Mutation trials on a minibinder against a Flavobacterium NlpE-like protein

The starting design is a 71-residue minibinder that rests its second and third helices against the strands and loops of an NlpE-like protein from Flavobacterium. Every structure and binding outcome here is computed, and none has been measured.

Target: MLFYFYFWDMKKLLFATILLSILLTSCGTEKEFIIDRFKDFPEEIDGCACYFSANKEDFIKGEYIYADTYHDHAYISINGKMMQFKLKSYTDAAEGYWVKIYTNDDYEVTVDSEEVLQKNSTWLQKGRIAVKSKGKTIIKETIYGECGC

Starting design: MEELIKRILEIIELSKNSPDYAIILKKLYTILAIYVNSSKKYVSPEEYERYKEIAMPYLEYILELYREQQQ

Co-folded model of the target and the binder:
């Protein structure tokens, strides 16, 4: 009877040790999220679009982090995978300033953009992009680019 | 699409003396751009290309009017 109690306590201790190890491993191996640069647009980007880079220097080099179909769909590449998002909401917050929220099964993307100036065939934009996974922000970047046809 | 373009041209004419003309032009540009892009899921690929070709001169026209307001 005492021997049985001792054995039961050891099993609980082993179980607790295993659970603690699993928790520590999970804590120490949280996935890193990277927004990728891309040079070629998805095939769906074949008309009017917004297309943004992280900054002006990248934009001049044609290295993008975001492209959209103006309204319905947005595209960003996360950890080497080009992903499509559908428009959830569009807010025209002030003259020349808007916020769009896009979602898919995995992430929510918020884009806020200020129209800086109109030149040639496009409107120059500056702003920010944020990506959330399960309510937690996993990517934040500046944006710089153009909207137009 | 012809109906949308006719409506846009009517709004341009009605609004050209409005203090909000530049804002209206930007919205009309955006509406036409969205309409053309969205049509891709409802029409054949050939019709989609025609929609883009038909819309482009009007998108350019609206943008020209917008530039004139910005001086």
């Amino acid at each position: 009877m005492l021997f049985y109690f001792y054995f039961w306590d050891m099993k609980k201790l082993l179980f607790a040790t295993i659970l603690l190890s699993i928790l520590l491993t999970s804590c120490g191996t949280e996935k890193e999220f990277i927004i990728d640069r891309f040079k070629d647009f998805p095939e769906e980007i074949d008309g009017c679009a917004c297309y943004f880079s992280a900054n002006k220097e990248d934009f001049i080099k044609g290295e993008y982090i975001y492209a959209d179909t103006y309204h319905d769909h947005a595209y960003i590449s996360i950890n080497g995978k080009m992903m499509q998002f559908k428009l959830k909401s569009y807010t025209d917050a002030a003259e020349g300033y808007w916020v769009k929220i896009y979602t898919n099964d995995d992430y929510e993307v918020t884009v806020d953009s200020e129209e800086v100036l109109q030149k040639n065939s496009t409107w120059l934009q500056k702003g920010r992009i944020a990506v959330k996974s399960k309510g937690k922000t996993i990517i934040k970047e500046t944006i710089y680019g153009e909207c137009g046809c | 699409m012809e109906e949308l373009i006719k409506r846009i041209l009517e709004i341009i004419e009605l609004s050209k003396n409005s203090p909000d003309y530049a804002i209206i032009l930007k919205k009309l540009y955006t509406i036409l751009a969205i309409y053309v892009n969205s049509s891709k899921k409802y029409v054949s690929p050939e019709e989609y290309e025609r929609y883009k070709e038909i819309a482009m001169p009007y998108l350019e026209y609206i943008l020209e009017l917008y530039r004139e307001q910005q001086q």

Helix 2 lays Y29, T30, A33 and I34 across the target's W123, C149, C48, Y70 and H71. Around this patch, binder lysines K26, K27, K40 and K41 pair with acidic target residues. Helix 3 runs from the target's D46 loop, past C149, to the region around Q118. Each trial modifies the baseline, meaning the best design so far, and is compared with it. Mutations always refer to the binder.

Trial 1. R67F replaces a helix 3 arginine that hydrogen-bonds to the backbone of target N120. Predicted binding is far weaker, and the binder has no reliable placement. Phenylalanine cannot donate that hydrogen bond, which may be what secures this end of the helix. The starting design remains the baseline.

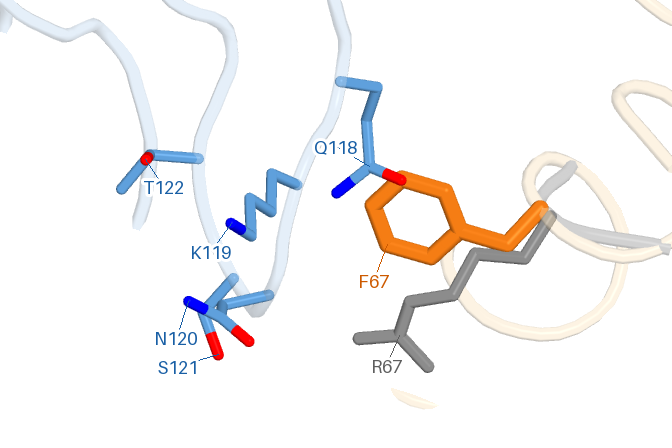
R67F laid onto the earlier pose near target Q118, N120 and S121, with the old side chain gray, the new one orange and target residues blue. The close-ups each come from a single predicted structure, whose polar contacts are dashed; some don't hold up in repeat predictions, and the text doesn't count them.

Trial 2. L59Y changes a helix 3 leucine that rests against target C149. The variant is predicted to bind much more tightly. Tyrosine keeps that contact and also reaches target C48, so its larger ring probably covers surface that leucine leaves open. L59Y enters the baseline.

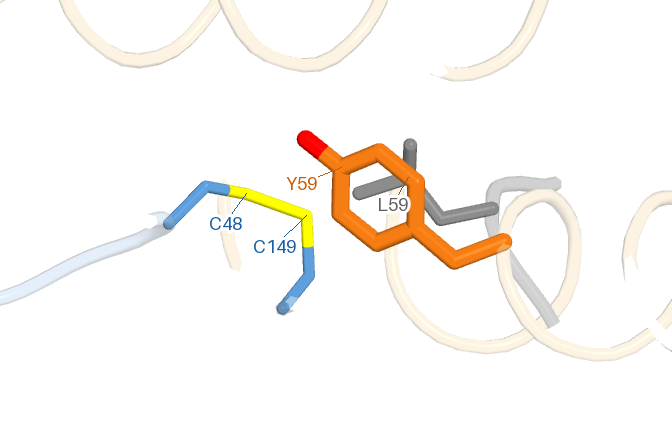
L59Y beside target C48 and C149.

Trial 3. T30D puts aspartate in place of the helix 2 threonine lying against target Y70. This design is predicted to bind far worse and is set aside. No dependable pose emerges to explain why, though a charge that is partly shielded from water may be costly in this sequence context.

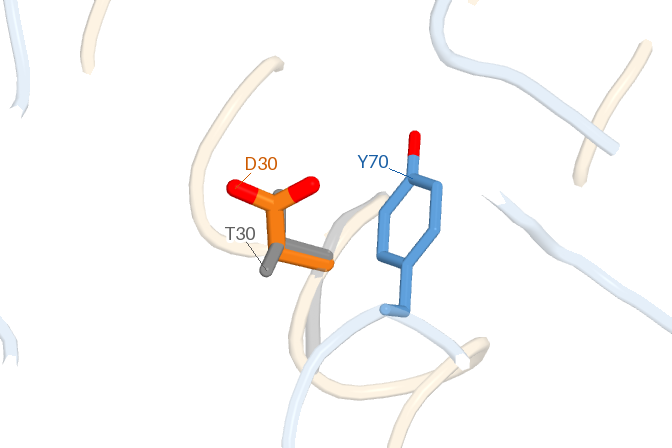
T30D overlaid on the earlier pose, with target Y70.

Trial 4. Y29F removes the hydroxyl from a helix 2 tyrosine that touches target W123 and C149 and hydrogen-bonds to the C149 backbone. Predicted binding is essentially unchanged, and the baseline stands. Phenylalanine loses the bond but keeps the packing, suggesting that the ring does most of the work.

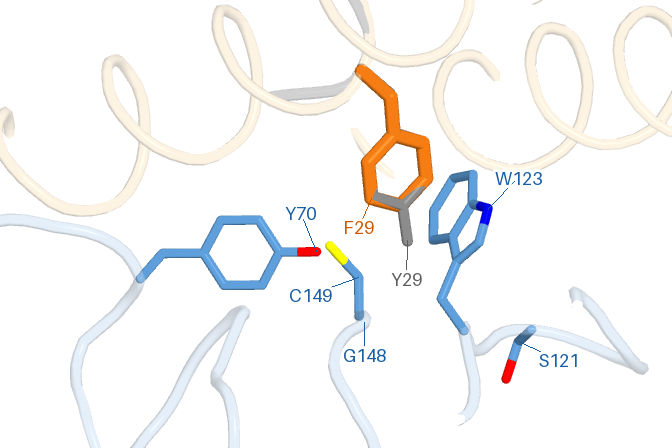
Y29F among target Y70, W123, G148 and C149.

Trial 5. K26R+Y29F+T30D alters helix 2, where K26 pairs with target E115 and leans on W123, Y29 meets W123 and C149, and T30 touches Y70. The combination is predicted to bind better and becomes the baseline. R26 retains the lysine's contacts and adds packing against E115, F29 keeps the ring contacts, and D30 both touches and hydrogen-bonds to Y70. Since T30D fares badly alone, its effect appears to depend on its neighbors. Arginine might help seat the helix so that aspartate finds its partner, but no single mutation can be credited.

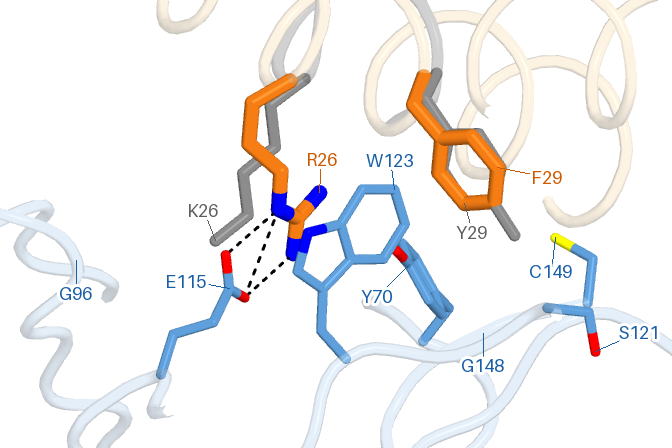
Y29F and K26R with target Y70, E115, W123 and C149.

Trial 6. Y59L restores leucine where tyrosine spans target C48 and C149. Predicted binding is much weaker, so Y59 stays. Leucine reaches only C149. Binder N37, M56 and Y66 pick up contacts with target C48, C149 and E115, respectively, but these apparently cannot substitute for the ring.

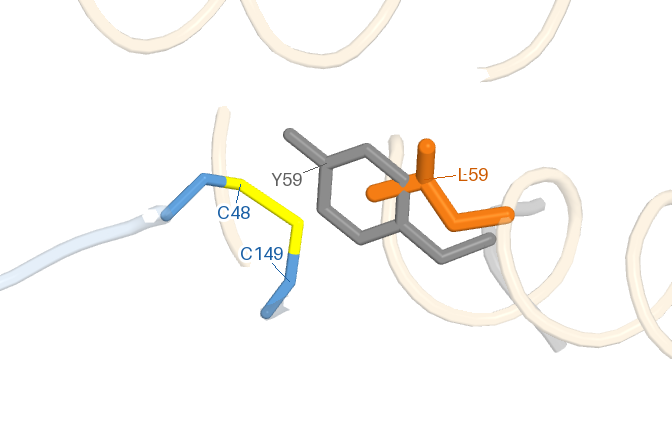
Y59L next to target C48 and C149.

Trial 7. K52F exchanges a helix 3 lysine that hydrogen-bonds to the backbone of target D46. The variant is predicted to bind far more weakly and is dropped. Its placement is uncertain, but a ring with neither a donor nor a positive charge plausibly suits this acidic loop poorly.

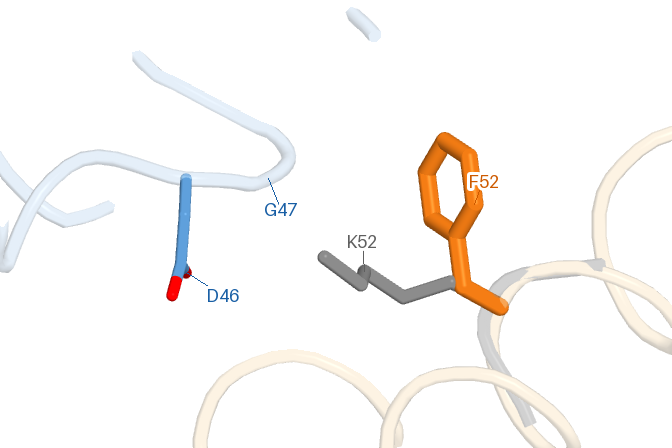
K52F superimposed on the earlier pose, near target D46 and G47.

Trial 8. A33L enlarges a helix 2 alanine tucked against target C48 and Y70. Predicted binding is far weaker, and A33 is retained. No convincing complex forms. Leucine probably needs more room than exists where the helix approaches the target so closely.

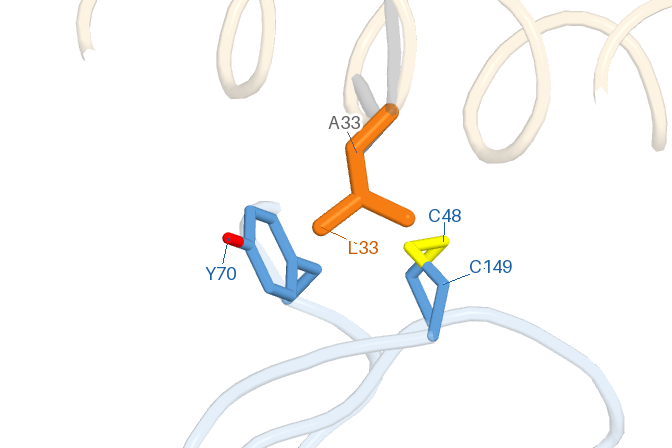
A33L laid onto the earlier pose, with target C48, Y70 and C149.

Trial 9. L63D replaces a helix 3 leucine in contact with target Q118, S121 and W123. The design is predicted to bind much worse and is discarded. Aspartate only grazes Q118 and W123, and the binder shifts, separating its Y66 from target Q118 and breaking the bond from R67 to target N120. A likely cause is a carboxylate with no positive partner on this part of the surface.

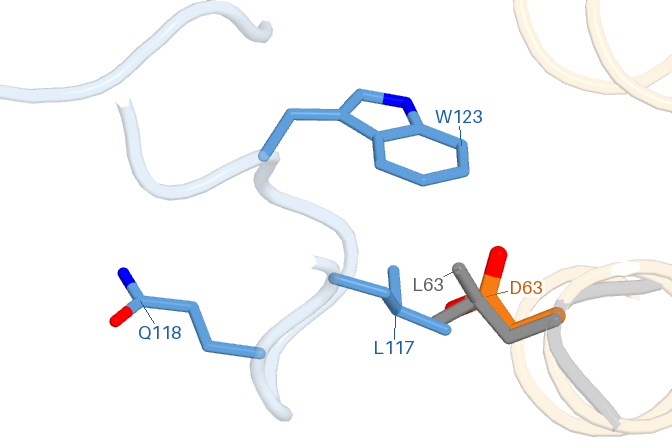
L63D near target L117, Q118 and W123, with the old binder laid onto the new pose.

Trial 10. K27E+K52Y+Q70R changes a lysine paired with target D92, the lysine bonded to the target's D46 backbone, and a helix 3 glutamine with no persistent contact. Predicted binding is far weaker, with no trustworthy pose, and the baseline holds. Repulsion from D92 and loss of the lysine at the acidic loop are both plausible causes, but the trial cannot separate them.

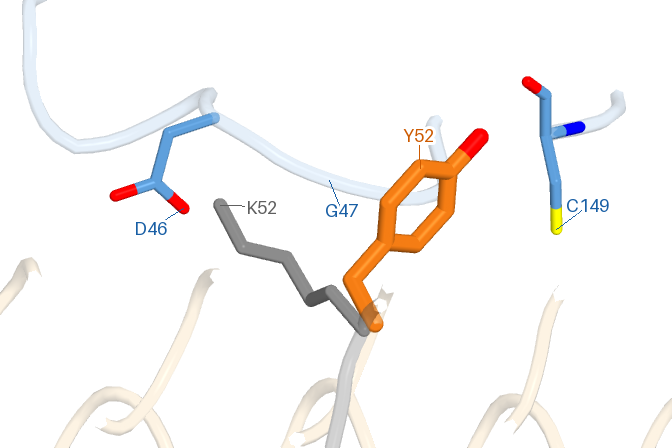
K52Y overlaid on the earlier pose, beside target D46, G47 and C149.

Trial 11. S38E+K52T+R67N replaces a helix 2 serine that brushes target D72, the lysine at target D46, and the arginine that now hydrogen-bonds to target Q118 as well as N120. This set is predicted to bind far worse and is not kept. The binder's position is unresolved. Glutamate may repel D72, and the shorter threonine and asparagine may fall short of their partners, though the share of each is unknown.

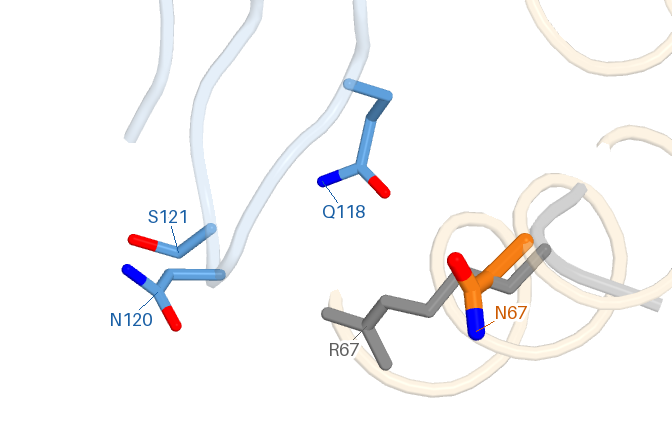
R67N placed on the earlier pose, with target Q118, N120 and S121.

Trial 12. I34M swaps the helix 2 isoleucine that sits against target H71. The variant is predicted to bind more weakly, so isoleucine stays. Methionine touches the same histidine, and the contacts do not explain the difference.

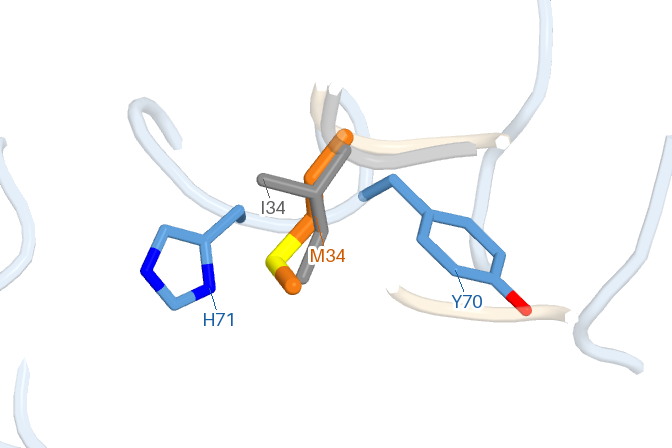
I34M beside target Y70 and H71.

Trial 13. K40E reverses the charge of a helix 2 lysine that forms a salt bridge with target D46. Predicted binding is weaker. The glutamate sits close to D46, presumably turning attraction into repulsion, and the baseline keeps K40.

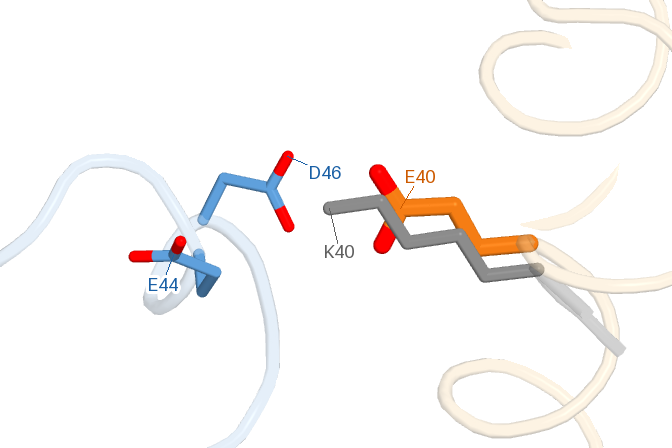
K40E near target E44 and D46.

Trial 14. R26Y+K41Y+R67L replaces the arginine at target E115 and W123, the lysine paired with target D72, and the arginine bonded to target Q118 and N120. The design is predicted to bind much more weakly and is rejected. It adopts a different pose, in which neither new tyrosine makes a lasting contact. L67 lies against target T110, A130 and K140, with a backbone hydrogen bond to T137. Losing several polar anchors together probably removes the preference for the original site.

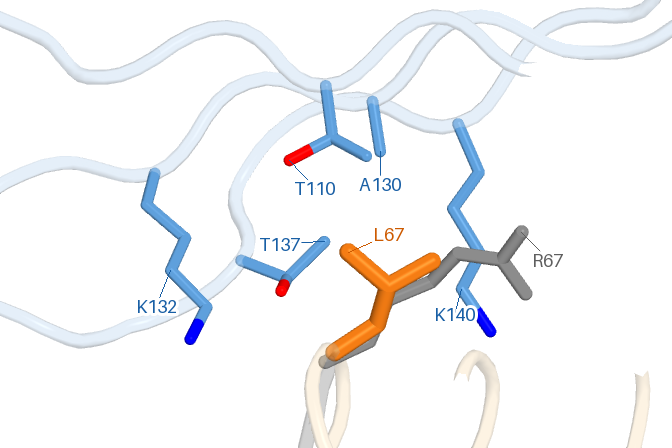
R67L among target T110, A130, T137 and K140, with the old binder laid onto the new pose.

Trial 15. Y48T shortens a helix 3 tyrosine that lies against target D46 and hydrogen-bonds to it. The variant is predicted to bind worse, and Y48 remains. Threonine has no stable contact. Binder K40 gains a bond to the target's E44 backbone and K52 a salt bridge with D46, but binder E49 also comes near D46. The lost tyrosine contacts and this pairing of like charges seem to outweigh the gains.

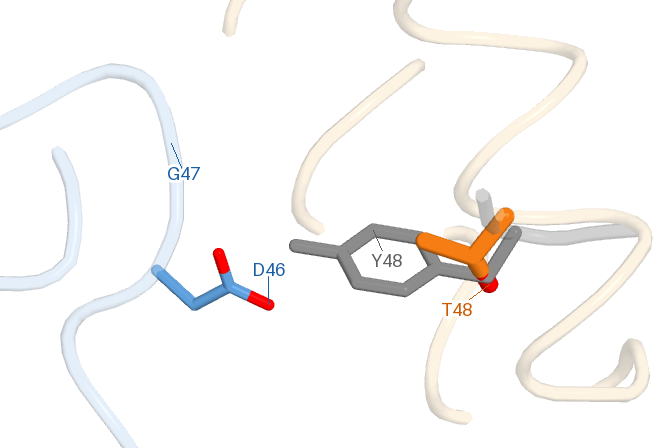
Y48T with target D46 and G47.

Trial 16. L63A trims the leucine that meets target Q118, S121 and W123. Predicted binding is stronger, and L63A joins the baseline. Alanine only skims target Q118, N120 and S121, while binder F29 gains contact with target G148. A small, neutral residue may let the neighboring interface settle more closely. This also suggests that L63D suffers from the aspartate itself more than from lost leucine packing.

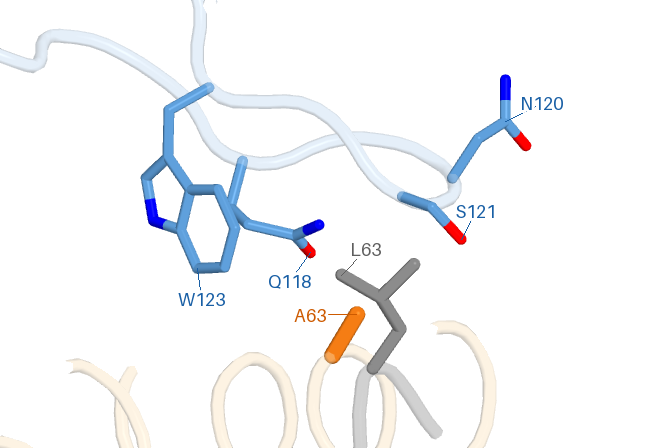
L63A near target Q118, N120, S121 and W123.

Trial 17. F29L substitutes leucine for the ring now surrounded by target Y70, W123, G148 and C149. This variant is predicted to bind far worse, so F29 is kept. Leucine touches only W123. Binder Y59 leaves target C48 and meets S121 and W123, M56 reaches C149, and Y66 and R67 lose their hold on Q118. The ring at position 29 therefore appears to organize the packing around it.

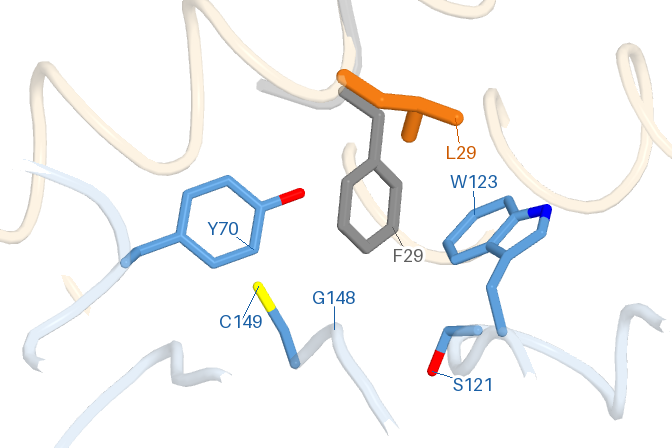
F29L among target Y70, W123, G148 and C149.

Trial 18. D30A+A33V+Y59L changes the aspartate bonded to target Y70, the alanine against target C48 and Y70, and the tyrosine over target C48 and C149. Predicted binding is weaker, leaving the baseline as it is. A30 scarcely reaches Y70, V33 keeps the alanine's partners, and L59 has no consistent contact. Binder A22, R26 and N37 gain packing, but F29 loses target G148 and C149, and K41 loses its salt bridge with D72. Trial 6 makes Y59L a likely contributor, although the individual effects are not resolved here.

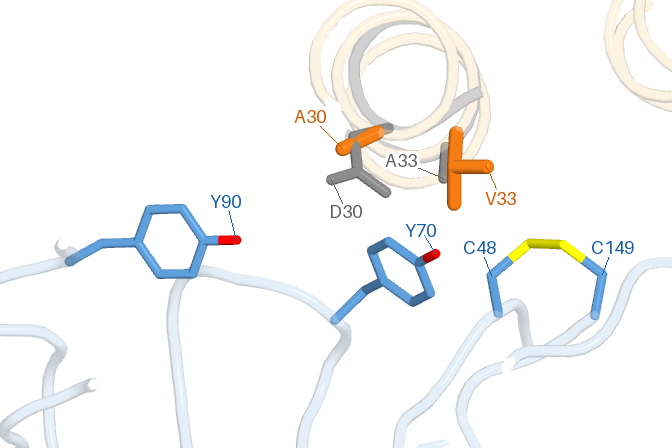
A33V and D30A with target C48, Y70, Y90 and C149.

The best design comes from trial 16. It carries K26R+Y29F+T30D+L59Y+L63A and is predicted to bind far better than the starting design, with a confidently modelled interface.

Final design: MEELIKRILEIIELSKNSPDYAIILRKLFDILAIYVNSSKKYVSPEEYERYKEIAMPYYEYIAELYREQQQ

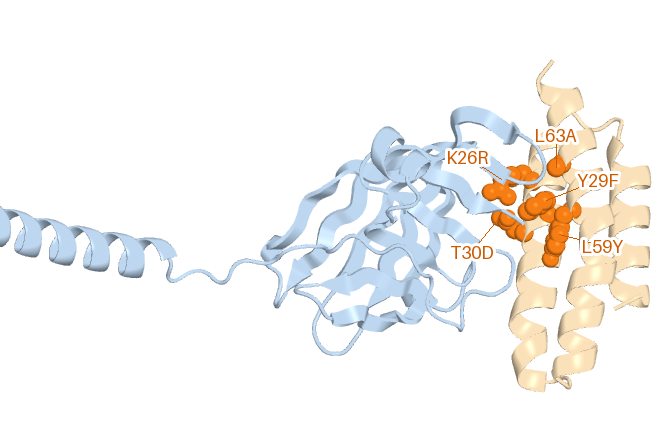
The final complex, with the target pale blue, the binder pale orange and side chains that differ from the start shown as orange spheres.

For this target, the predictions favor aromatic rings at binder positions 29 and 59, covering the patch formed by target C48, Y70, W123 and C149. Phenylalanine is sufficient at 29, and tyrosine serves at 59. Nearby, they favor alanine at 33 and 63, and isoleucine over methionine at 34. Aspartate at 30 is supported only in company with R26 and F29.

Around that center, the predictions favor positive charges and hydrogen-bond donors. Binder K40, Y48 and K52 hold the target's D46 loop, and R67 holds target Q118 and N120. Binder R26, K27 and K41 face target E115, D92 and D72, though none of these positions is varied alone. The changes to avoid, because predicted binding weakens, are leucine in place of either central ring, leucine's bulk at 33, an acid at 40 or 63, threonine at 48, and phenylalanine in place of the donors at 52 or 67.